How does a small protein hold on to a surface where greasy side chains lie among charged ones? This site, on a DUF3846 domain-containing protein from Clostridia, spans helix, strand and loop. It mixes phenylalanine, leucine and methionine with lysine and glutamate, whose charges are costly to take out of water.

Target sequence: MIVLKKEPGKDPVLTDIDNTLEAFQKNVGGYIETVTLTEELMIVCNEEGRIQSLPYNCTVMNADFYGTILIAGIDGDEFTDVPTTTAKFFSKLVQVKGNE

Starting minibinder, 84 residues: RIRAEGRFGFNFKNEEEARRAFRQLEELFEDLLEEVPGEDEDEIRGIIEGFLQVARVFYRYFRRRGDEEGIRLYEEAVEKIRNR

In silico complex, binder last:
Amino acid sequence: MIVLKKEPGKDPVLTDIDNTLEAFQKNVGGYIETVTLTEELMIVCNEEGRIQSLPYNCTVMNADFYGTILIAGIDGDEFTDVPTTTAKFFSKLVQVKGNE
Amino acid sequence: RIRAEGRFGFNFKNEEEARRAFRQLEELFEDLLEEVPGEDEDEIRGIIEGFLQVARVFYRYFRRRGDEEGIRLYEEAVEKIRNR
Repeated sequence: MIVLKKEPGKDPVLTDIDNTLEAFQKNVGGYIETVTLTEELMIVCNEEGRIQSLPYNCTVMNADFYGTILIAGIDGDEFTDVPTTTAKFFSKLVQVKGNE
Repeated sequence: RIRAEGRFGFNFKNEEEARRAFRQLEELFEDLLEEVPGEDEDEIRGIIEGFLQVARVFYRYFRRRGDEEGIRLYEEAVEKIRNR
């Protein structure tokens, strides 16, 4: 499946990963937490990012994220490809640093 | 846990913070539109769609809080897109 992967200090990139818990966990570096971004998109991040002292990554709409995050599409109750039609907007969205 | 359960929306401390975040989103949207050639209608449509998807999240927050100023910010943003 195609996700938008944003690593700390790097530009976001469309990345092909397996649609499995193991693949999500490998990419975020631990147990996952999901944060609803829109009705069609979800952020997948490390559940313990702050506790594990992972590096600050980005701020999305006043929510701070630590460590690598993934943006994935939602189809019902399952993850699916991030749409390419809106990918430019969401790539820009995850690069914005907010006031801390 | 791999299921897309949607446990969280954006959790702003107060209405002022949400309105500030929405205005920042609008600036990002406008900056991004200026970066794209005016002839690239597919790219422009994708940027507009992305903005509206996130803007609706703010609209729901403003509605839940009864924040009339926030609702007005959303409505003005949508009207500007319609009149583009």

All structures and binding changes here are computed, and none is confirmed by measurement. Each round makes substitutions in the binder and compares the result with the parent sequence, the best design so far.

## Round 1: positions 3 and 29

What follows from changing arginine 3 to glutamine in the opening loop and phenylalanine 29 to leucine in helix 1?

Prediction: Computed binding is about the same, and the parent sequence stays. Neither residue at position 3 holds the target steadily, and the binder's Phe29 only grazes target Phe89, so there seems little to lose.

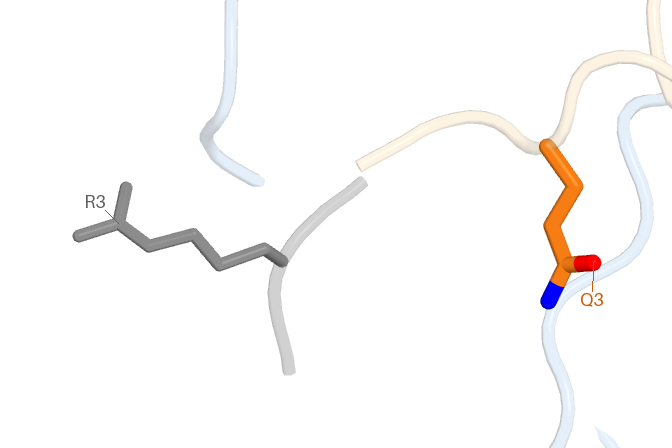
Arginine 3 to glutamine, with the old binder overlaid on the new pose, the old side chain gray and the new orange; target residues, blue elsewhere, are too distant to draw. Only one of the repeated predictions is pictured each time, with dashes for its possible hydrogen bonds; the text follows the consensus of the predictions, so the two can differ.

## Round 2: positions 3, 29 and 49

What about arginine 3 to leucine, phenylalanine 29 to glycine and, in helix 2, glutamate 49 to glutamine?

Prediction: The variant is expected to be a weaker binder and is dropped. The binder's Glu49 rests against target Thr86, whereas Gln49 only brushes it, and Leu3 makes only glancing contacts. Glycine may also loosen helix 1.

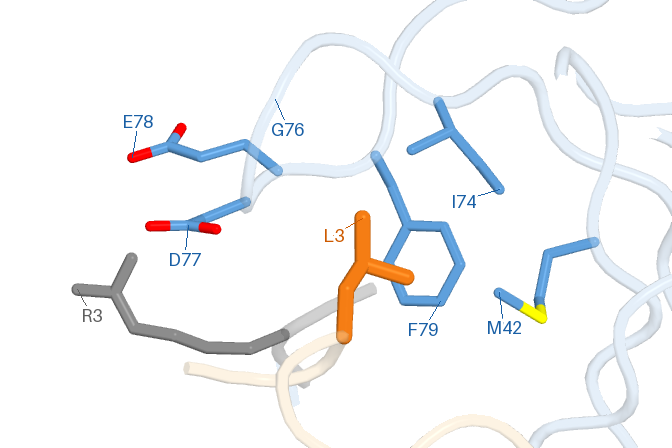
Arginine 3 to leucine, near target Met42, Asp77 and Phe79.

## Round 3: positions 6 and 17

How does the binder respond to glycine 6 to tyrosine in the loop and glutamate 17 to histidine in helix 1?

Prediction: Computed binding goes down, so neither is kept. The binder's His17 gains a hydrogen bond to target Asn62, while position 6 loses a faint touch on target Thr36. These contacts do not explain the decline.

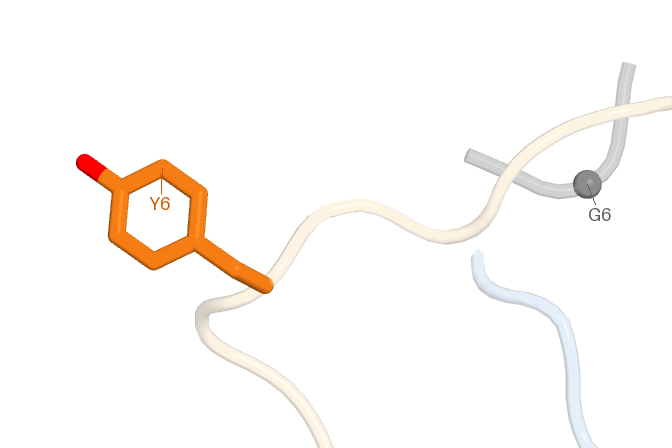
Glycine 6 to tyrosine, with the old binder overlaid on the new pose and no target residue near enough to draw.

## Round 4: positions 53 and 58

In helix 2, what comes of glutamine 53 to methionine with phenylalanine 58 to tyrosine?

Prediction: The pair is predicted to improve binding and enters the parent sequence. Where the binder's Gln53 only skims the surface, Met53 settles against target Thr86 and Phe90, plausibly because a flexible nonpolar chain suits that aromatic neighbor. Either ring at position 58 lies on target Met61. New hydrogen bonds to target Thr34 and Thr85 may contribute too.

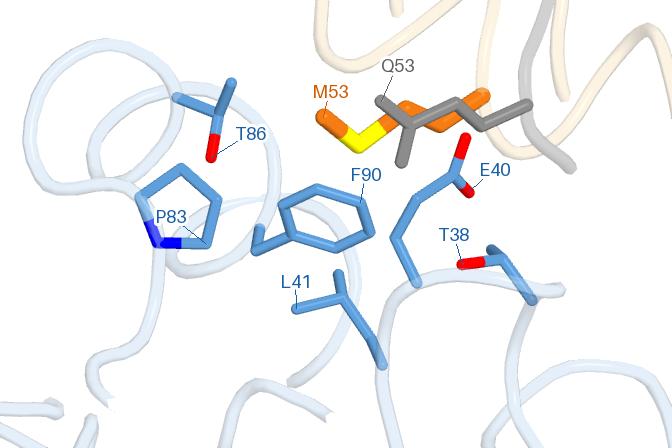
Glutamine 53 to methionine, among target Thr38, Leu41, Thr86 and Phe90.

## Round 5: positions 4 and 28

What happens with alanine 4 to methionine in the loop and leucine 28 to tyrosine in helix 1?

Prediction: Computed binding goes down sharply, and both are discarded. The binder's Ala4 nestles among target Ile74, Asp77, Glu78 and Phe79, with a backbone hydrogen bond to Asp77; Met4 keeps none of this. Tyr28 hydrogen-bonds to the backbone of target Lys92 but gives up leucine's contacts with target Phe89 and Leu93.

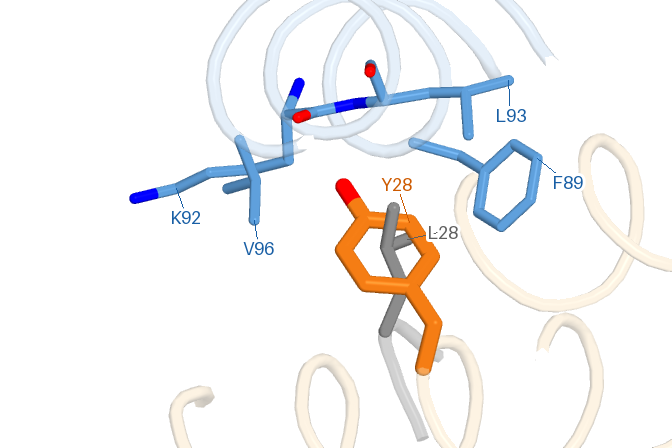
Leucine 28 to tyrosine, beside target Phe89, Lys92, Leu93 and Val96.

## Round 6: positions 49 and 56

What if helix 2 takes glutamate 49 to methionine and arginine 56 to glycine?

Prediction: The pair is predicted to be harmful and is set aside. The binder's Met49 leans on target Thr86 but forfeits glutamate's hydrogen bond to target Thr85. Gly56 loses a salt bridge to target Glu40 and may destabilize the helix.

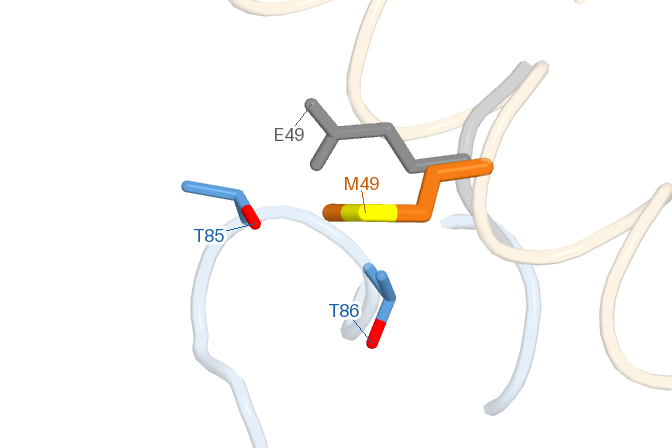
Glutamate 49 to methionine, near target Thr85 and Thr86.

## Round 7: positions 28 and 47

How do leucine 28 to isoleucine and, in helix 2, isoleucine 47 to glycine fare?

Prediction: They are predicted to impair binding, and the parent sequence stands. The binder's Ile28 still meets target Phe89, Lys92 and Leu93 but misses Val96. Gly47 has no side chain to replace isoleucine against target Lys88.

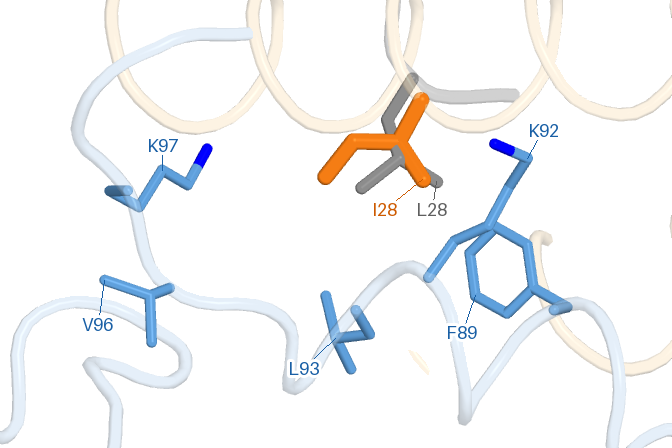
Leucine 28 to isoleucine, with target Phe89, Lys92, Leu93 and Val96.

## Round 8: positions 1 and 28

What should we expect from arginine 1 to glutamine, at the chain's tip, and leucine 28 to methionine?

Prediction: This is expected to be a stronger binder and becomes the parent sequence. The binder's Met28 keeps target Phe89, Lys92 and Leu93 while losing Val96, and position 1 remains marginal. Binder Val54 now reaches target Phe89. Unbranched methionine may let the helices settle differently, but other contacts disappear, so the explanation is incomplete.

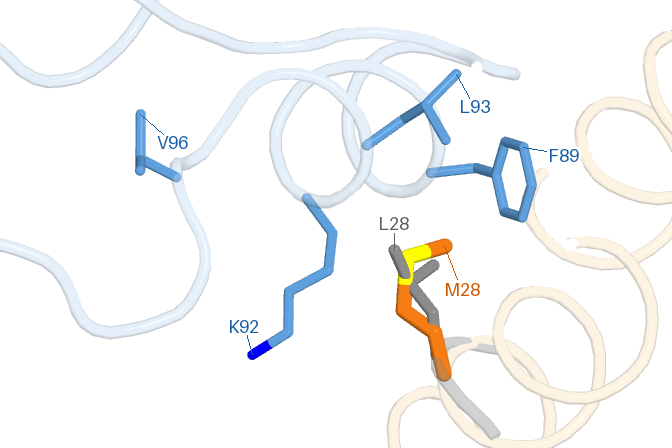
Leucine 28 to methionine, with target Phe89, Lys92, Leu93 and Val96.

## Round 9: positions 3, 8 and 49

Where do arginine 3 to proline and phenylalanine 8 to tyrosine, both in the loop, lead when joined by glutamate 49 to arginine?

Prediction: Computed binding goes up, and all three are carried forward. The ring at position 8 moves from target Val35 to Thr36. The binder's Arg49 lies along target Pro83 and Thr86, without glutamate's hydrogen bond to Thr85. Pro3 loses a backbone hydrogen bond to target Thr34, but binder Asn11 gains one with the backbone of target Met61, which may anchor the loop.

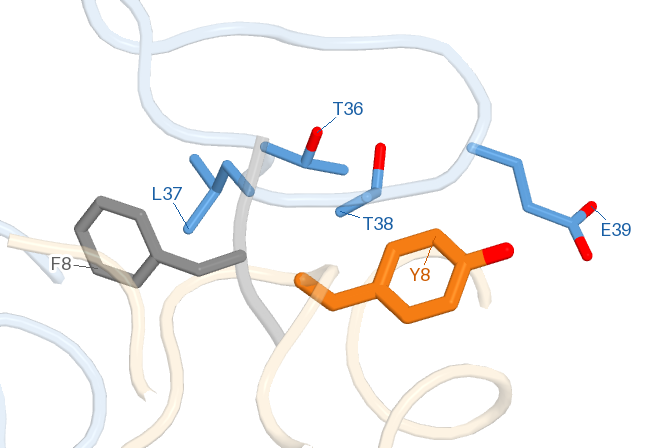
Phenylalanine 8 to tyrosine, with the old binder overlaid on the new pose, near target Thr36, Leu37, Thr38 and Glu39.

## Round 10: positions 9, 17 and 46

What is the effect of glycine 9 to leucine in the loop, glutamate 17 to arginine, and glycine 46 to tyrosine in helix 2?

Prediction: The set is predicted to be very harmful and is dropped. The binder's Leu9 gains greasy contacts with target Val35, Leu37, Met61 and Phe65, and Tyr46 meets target Thr85. Yet the loop's backbone hydrogen bonds to target Thr36 and Met61 vanish, as does the bond from position 17 to target Asn62. Extra packing apparently cannot repay those losses.

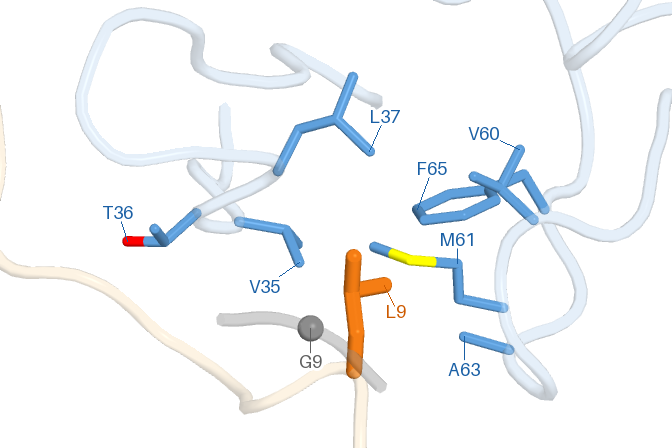
Glycine 9 to leucine, among target Val35, Thr36, Leu37, Met61 and Phe65.

## Round 11: positions 36 and 57

What results from valine 36 to proline, between helices 1 and 2, and valine 57 to isoleucine in helix 2?

Prediction: The pair is predicted to be harmless but no help, so the parent sequence stays. Binder position 36 releases target Lys88, and position 57 keeps target Thr38 but loses Met61. Those contacts may be dispensable, or offset by binder Ile2 reaching target Asp77.

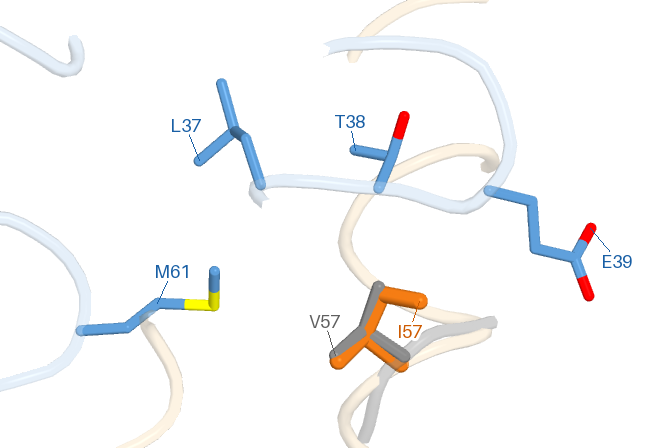
Valine 57 to isoleucine, near target Leu37, Thr38, Glu39 and Met61.

## Round 12: positions 8 and 53

How does the interface take tyrosine 8 to lysine and methionine 53 to arginine?

Prediction: The variant is expected to be a much weaker binder and is discarded. The binder's Lys8 and Arg53 form salt bridges with target Glu33 and Glu40, respectively. However, position 53 leaves target Leu41 and Phe90, and binder Gly9 and Asn11 lose their backbone hydrogen bonds, though Lys8 picks one up. Salt bridges compete with water and may be poor payment for nonpolar packing.

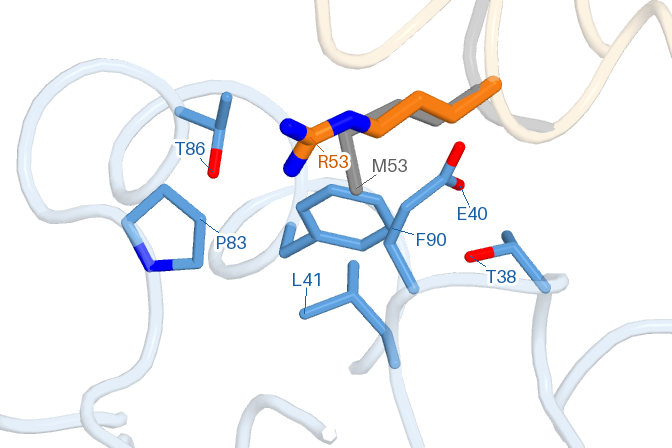
Methionine 53 to arginine, among target Thr38, Glu40, Leu41 and Phe90.

## Round 13: positions 1 and 11

Within the opening loop, what do glutamine 1 to arginine and asparagine 11 to glutamine do?

Prediction: Computed binding goes down, and neither is retained. Position 1 has no steady contact either way. The binder's Gln11 loses asparagine's backbone hydrogen bonds to target Met61 and Asn62, suggesting that even one extra carbon in a side chain can alter how the backbone lies.

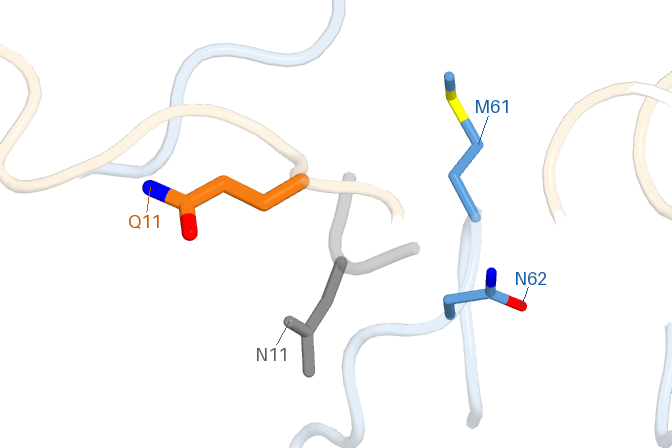
Asparagine 11 to glutamine, beside target Met61 and Asn62.

## Round 14: positions 12 and 58

What about phenylalanine 12 to tryptophan in the loop, with tyrosine 58 to glutamate?

Prediction: These are predicted to impair binding and are left behind. The binder's Phe12 sits against target Met61 and Asn62, which the bulkier Trp12 only grazes. Glu58 still meets target Met61, but a charge probably suits that greasy side chain less than a ring does.

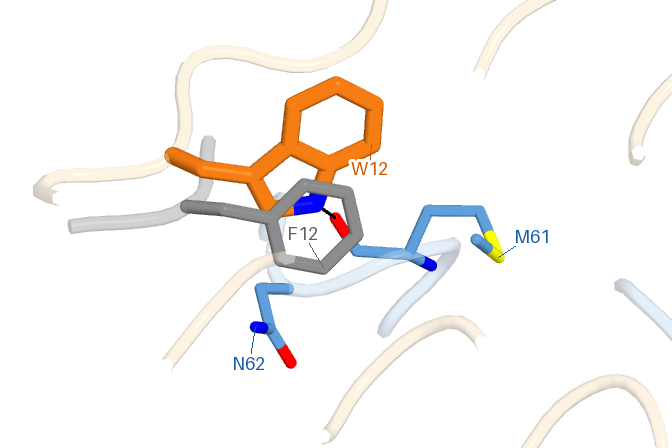
Phenylalanine 12 to tryptophan, beside target Met61 and Asn62.

## Round 15: positions 1 and 28

How do glutamine 1 to histidine and methionine 28 to phenylalanine compare with the parent sequence?

Prediction: A weaker binder is expected, so nothing is adopted. The binder's His1 merely brushes target Leu21, while Phe28 keeps methionine's partners and adds target Val96. Elsewhere, binder Asn11 and Phe12 release target Met61, so the rigid ring may be accommodated at a distant cost.

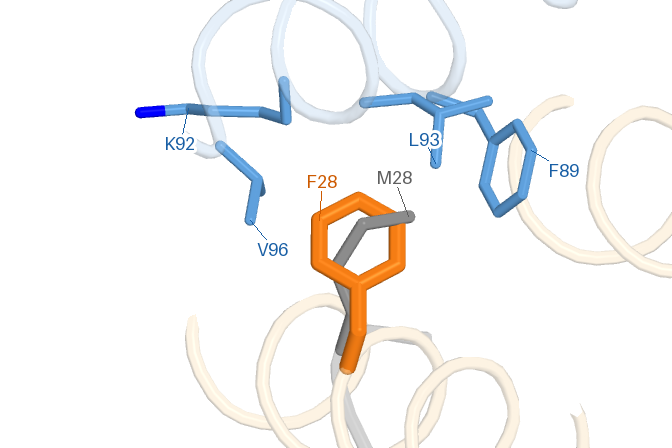
Methionine 28 to phenylalanine, with target Phe89, Lys92, Leu93 and Val96.

## Round 16: positions 50 and 60

In helix 2, what follows from glycine 50 to glutamine and arginine 60 to asparagine?

Prediction: Computed binding goes down steeply, and the pair is rejected. The binder's Gln50 presses on target Thr86 and Phe89, which glycine hardly touches, and hydrogen-bonds to Thr86. The whole binder shifts, perhaps for lack of room there. Asn60 also loses arginine's salt bridge to target Glu39.

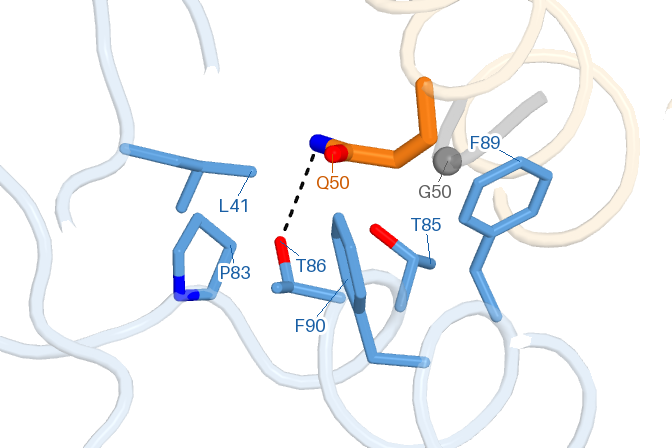
Glycine 50 to glutamine, among target Thr85, Thr86, Phe89 and Phe90.

## Round 17: positions 24, 28 and 43

What if helix 1 takes glutamine 24 to alanine and methionine 28 to leucine, and helix 2 takes glutamate 43 to leucine?

Prediction: The trio is predicted to be harmful and is not kept. The binder's Leu43 still touches target Lys88 but cannot form glutamate's salt bridge. Leu28 has the same partners as methionine, and Ala24 loses only a faint contact with target Asn99.

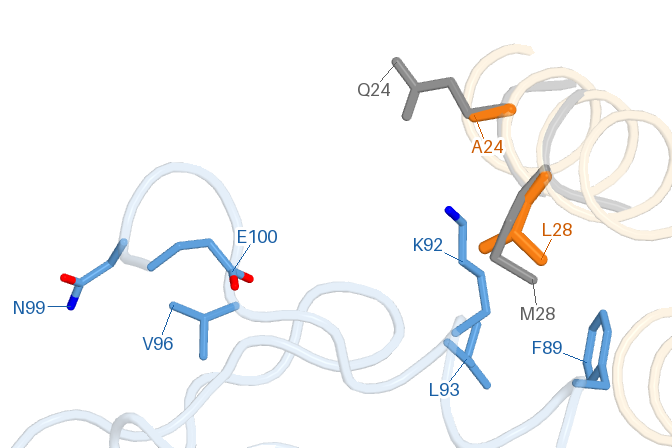
Methionine 28 to leucine and glutamine 24 to alanine, near target Phe89, Lys92, Leu93 and Asn99.

## Round 18: positions 12, 49 and 51

What comes of phenylalanine 12 to valine, arginine 49 to methionine and, in helix 2, phenylalanine 51 to histidine?

Prediction: They are predicted to impair binding, and the parent sequence stands. The binder's shorter Val12 no longer reaches target Met61, and Met49 keeps target Thr86 without Pro83. His51 stays against target Phe89, though its more polar ring is probably a poorer match.

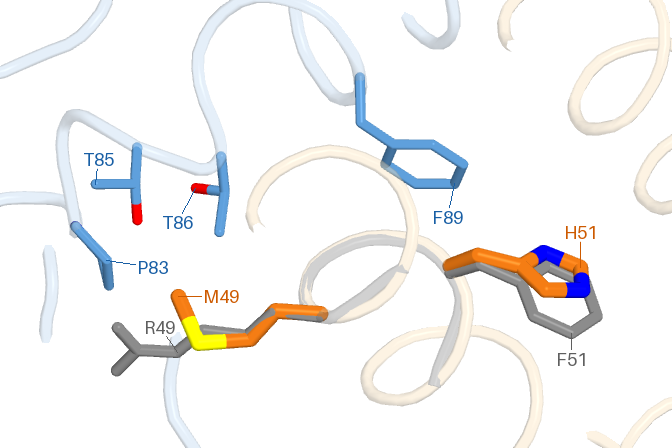
Arginine 49 to methionine and phenylalanine 51 to histidine, near target Pro83, Thr85, Thr86 and Phe89.

## Round 19: positions 49 and 53

How do arginine 49 to valine and methionine 53 to serine fare?

Prediction: Computed binding goes down, and both are dropped. The binder's Val49 keeps target Thr86 but loses Pro83. Met53 fills the space among target Thr38, Glu40, Leu41 and Phe90, where Ser53 makes only glancing contacts, probably because it is too short.

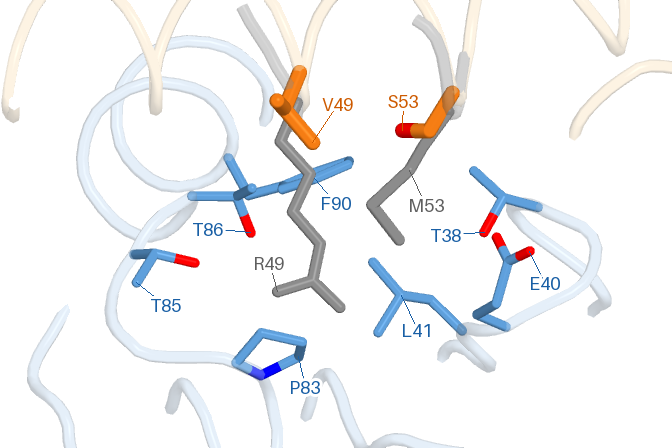
Methionine 53 to serine and arginine 49 to valine, among target Thr38, Glu40, Leu41, Pro83, Thr86 and Phe90.

## What this target asks of a binder

The best design is the one from round 9, which includes the substitutions of rounds 4 and 8. It is expected to be a much stronger binder than the starting design, and its interface is modelled with confidence.

Final sequence: QIPAEGRYGFNFKNEEEARRAFRQLEEMFEDLLEEVPGEDEDEIRGIIRGFLMVARVYYRYFRRRGDEEGIRLYEEAVEKIRNR

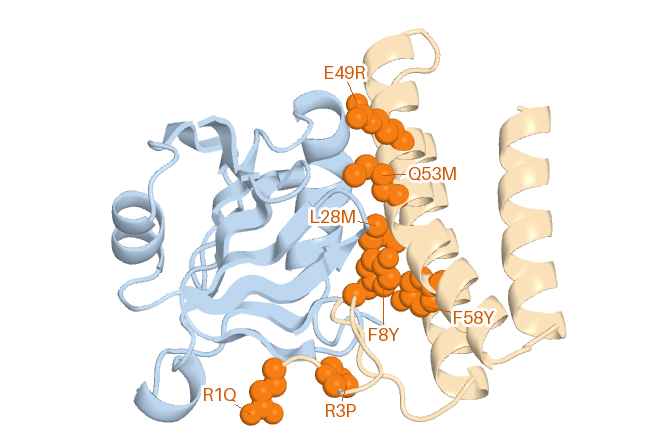
The whole final complex, with the target pale blue, the binder pale orange and side chains that differ from the start as orange spheres.

Every round changes several residues together, so the preference at any single position is an inference.

The predictions favor a nonpolar center. The binder's Leu25, Met28, Leu32, Phe51 and Val54 gather around target Phe89, while binder Met53 reaches target Leu41 and Phe90. Flexible methionine appears to suit both positions 28 and 53. Target Met61 is a second hub, covered by the binder's aromatic Phe10, Phe12 and Tyr58, along with Val54 and Val57.

They also favor a loop whose backbone can bond to the target: binder Gly9 pairs with target Thr36, on which binder Tyr8 rests, and binder Asn11 with target Met61 and Asn62. Around the rim, binder Glu43 complements target Lys88, binder Arg56 and Arg60 complement target Glu39, and the binder's long Arg49 spans target Pro83 and Thr86.

The predictions disfavor variants with large side chains replacing binder Gly9 or Gly50, new glycines in the helices, aromatic rings at position 28, or charged or short polar residues at position 53. They favor preserving the nonpolar center and the loop's backbone hydrogen bonds over adding contacts at their expense.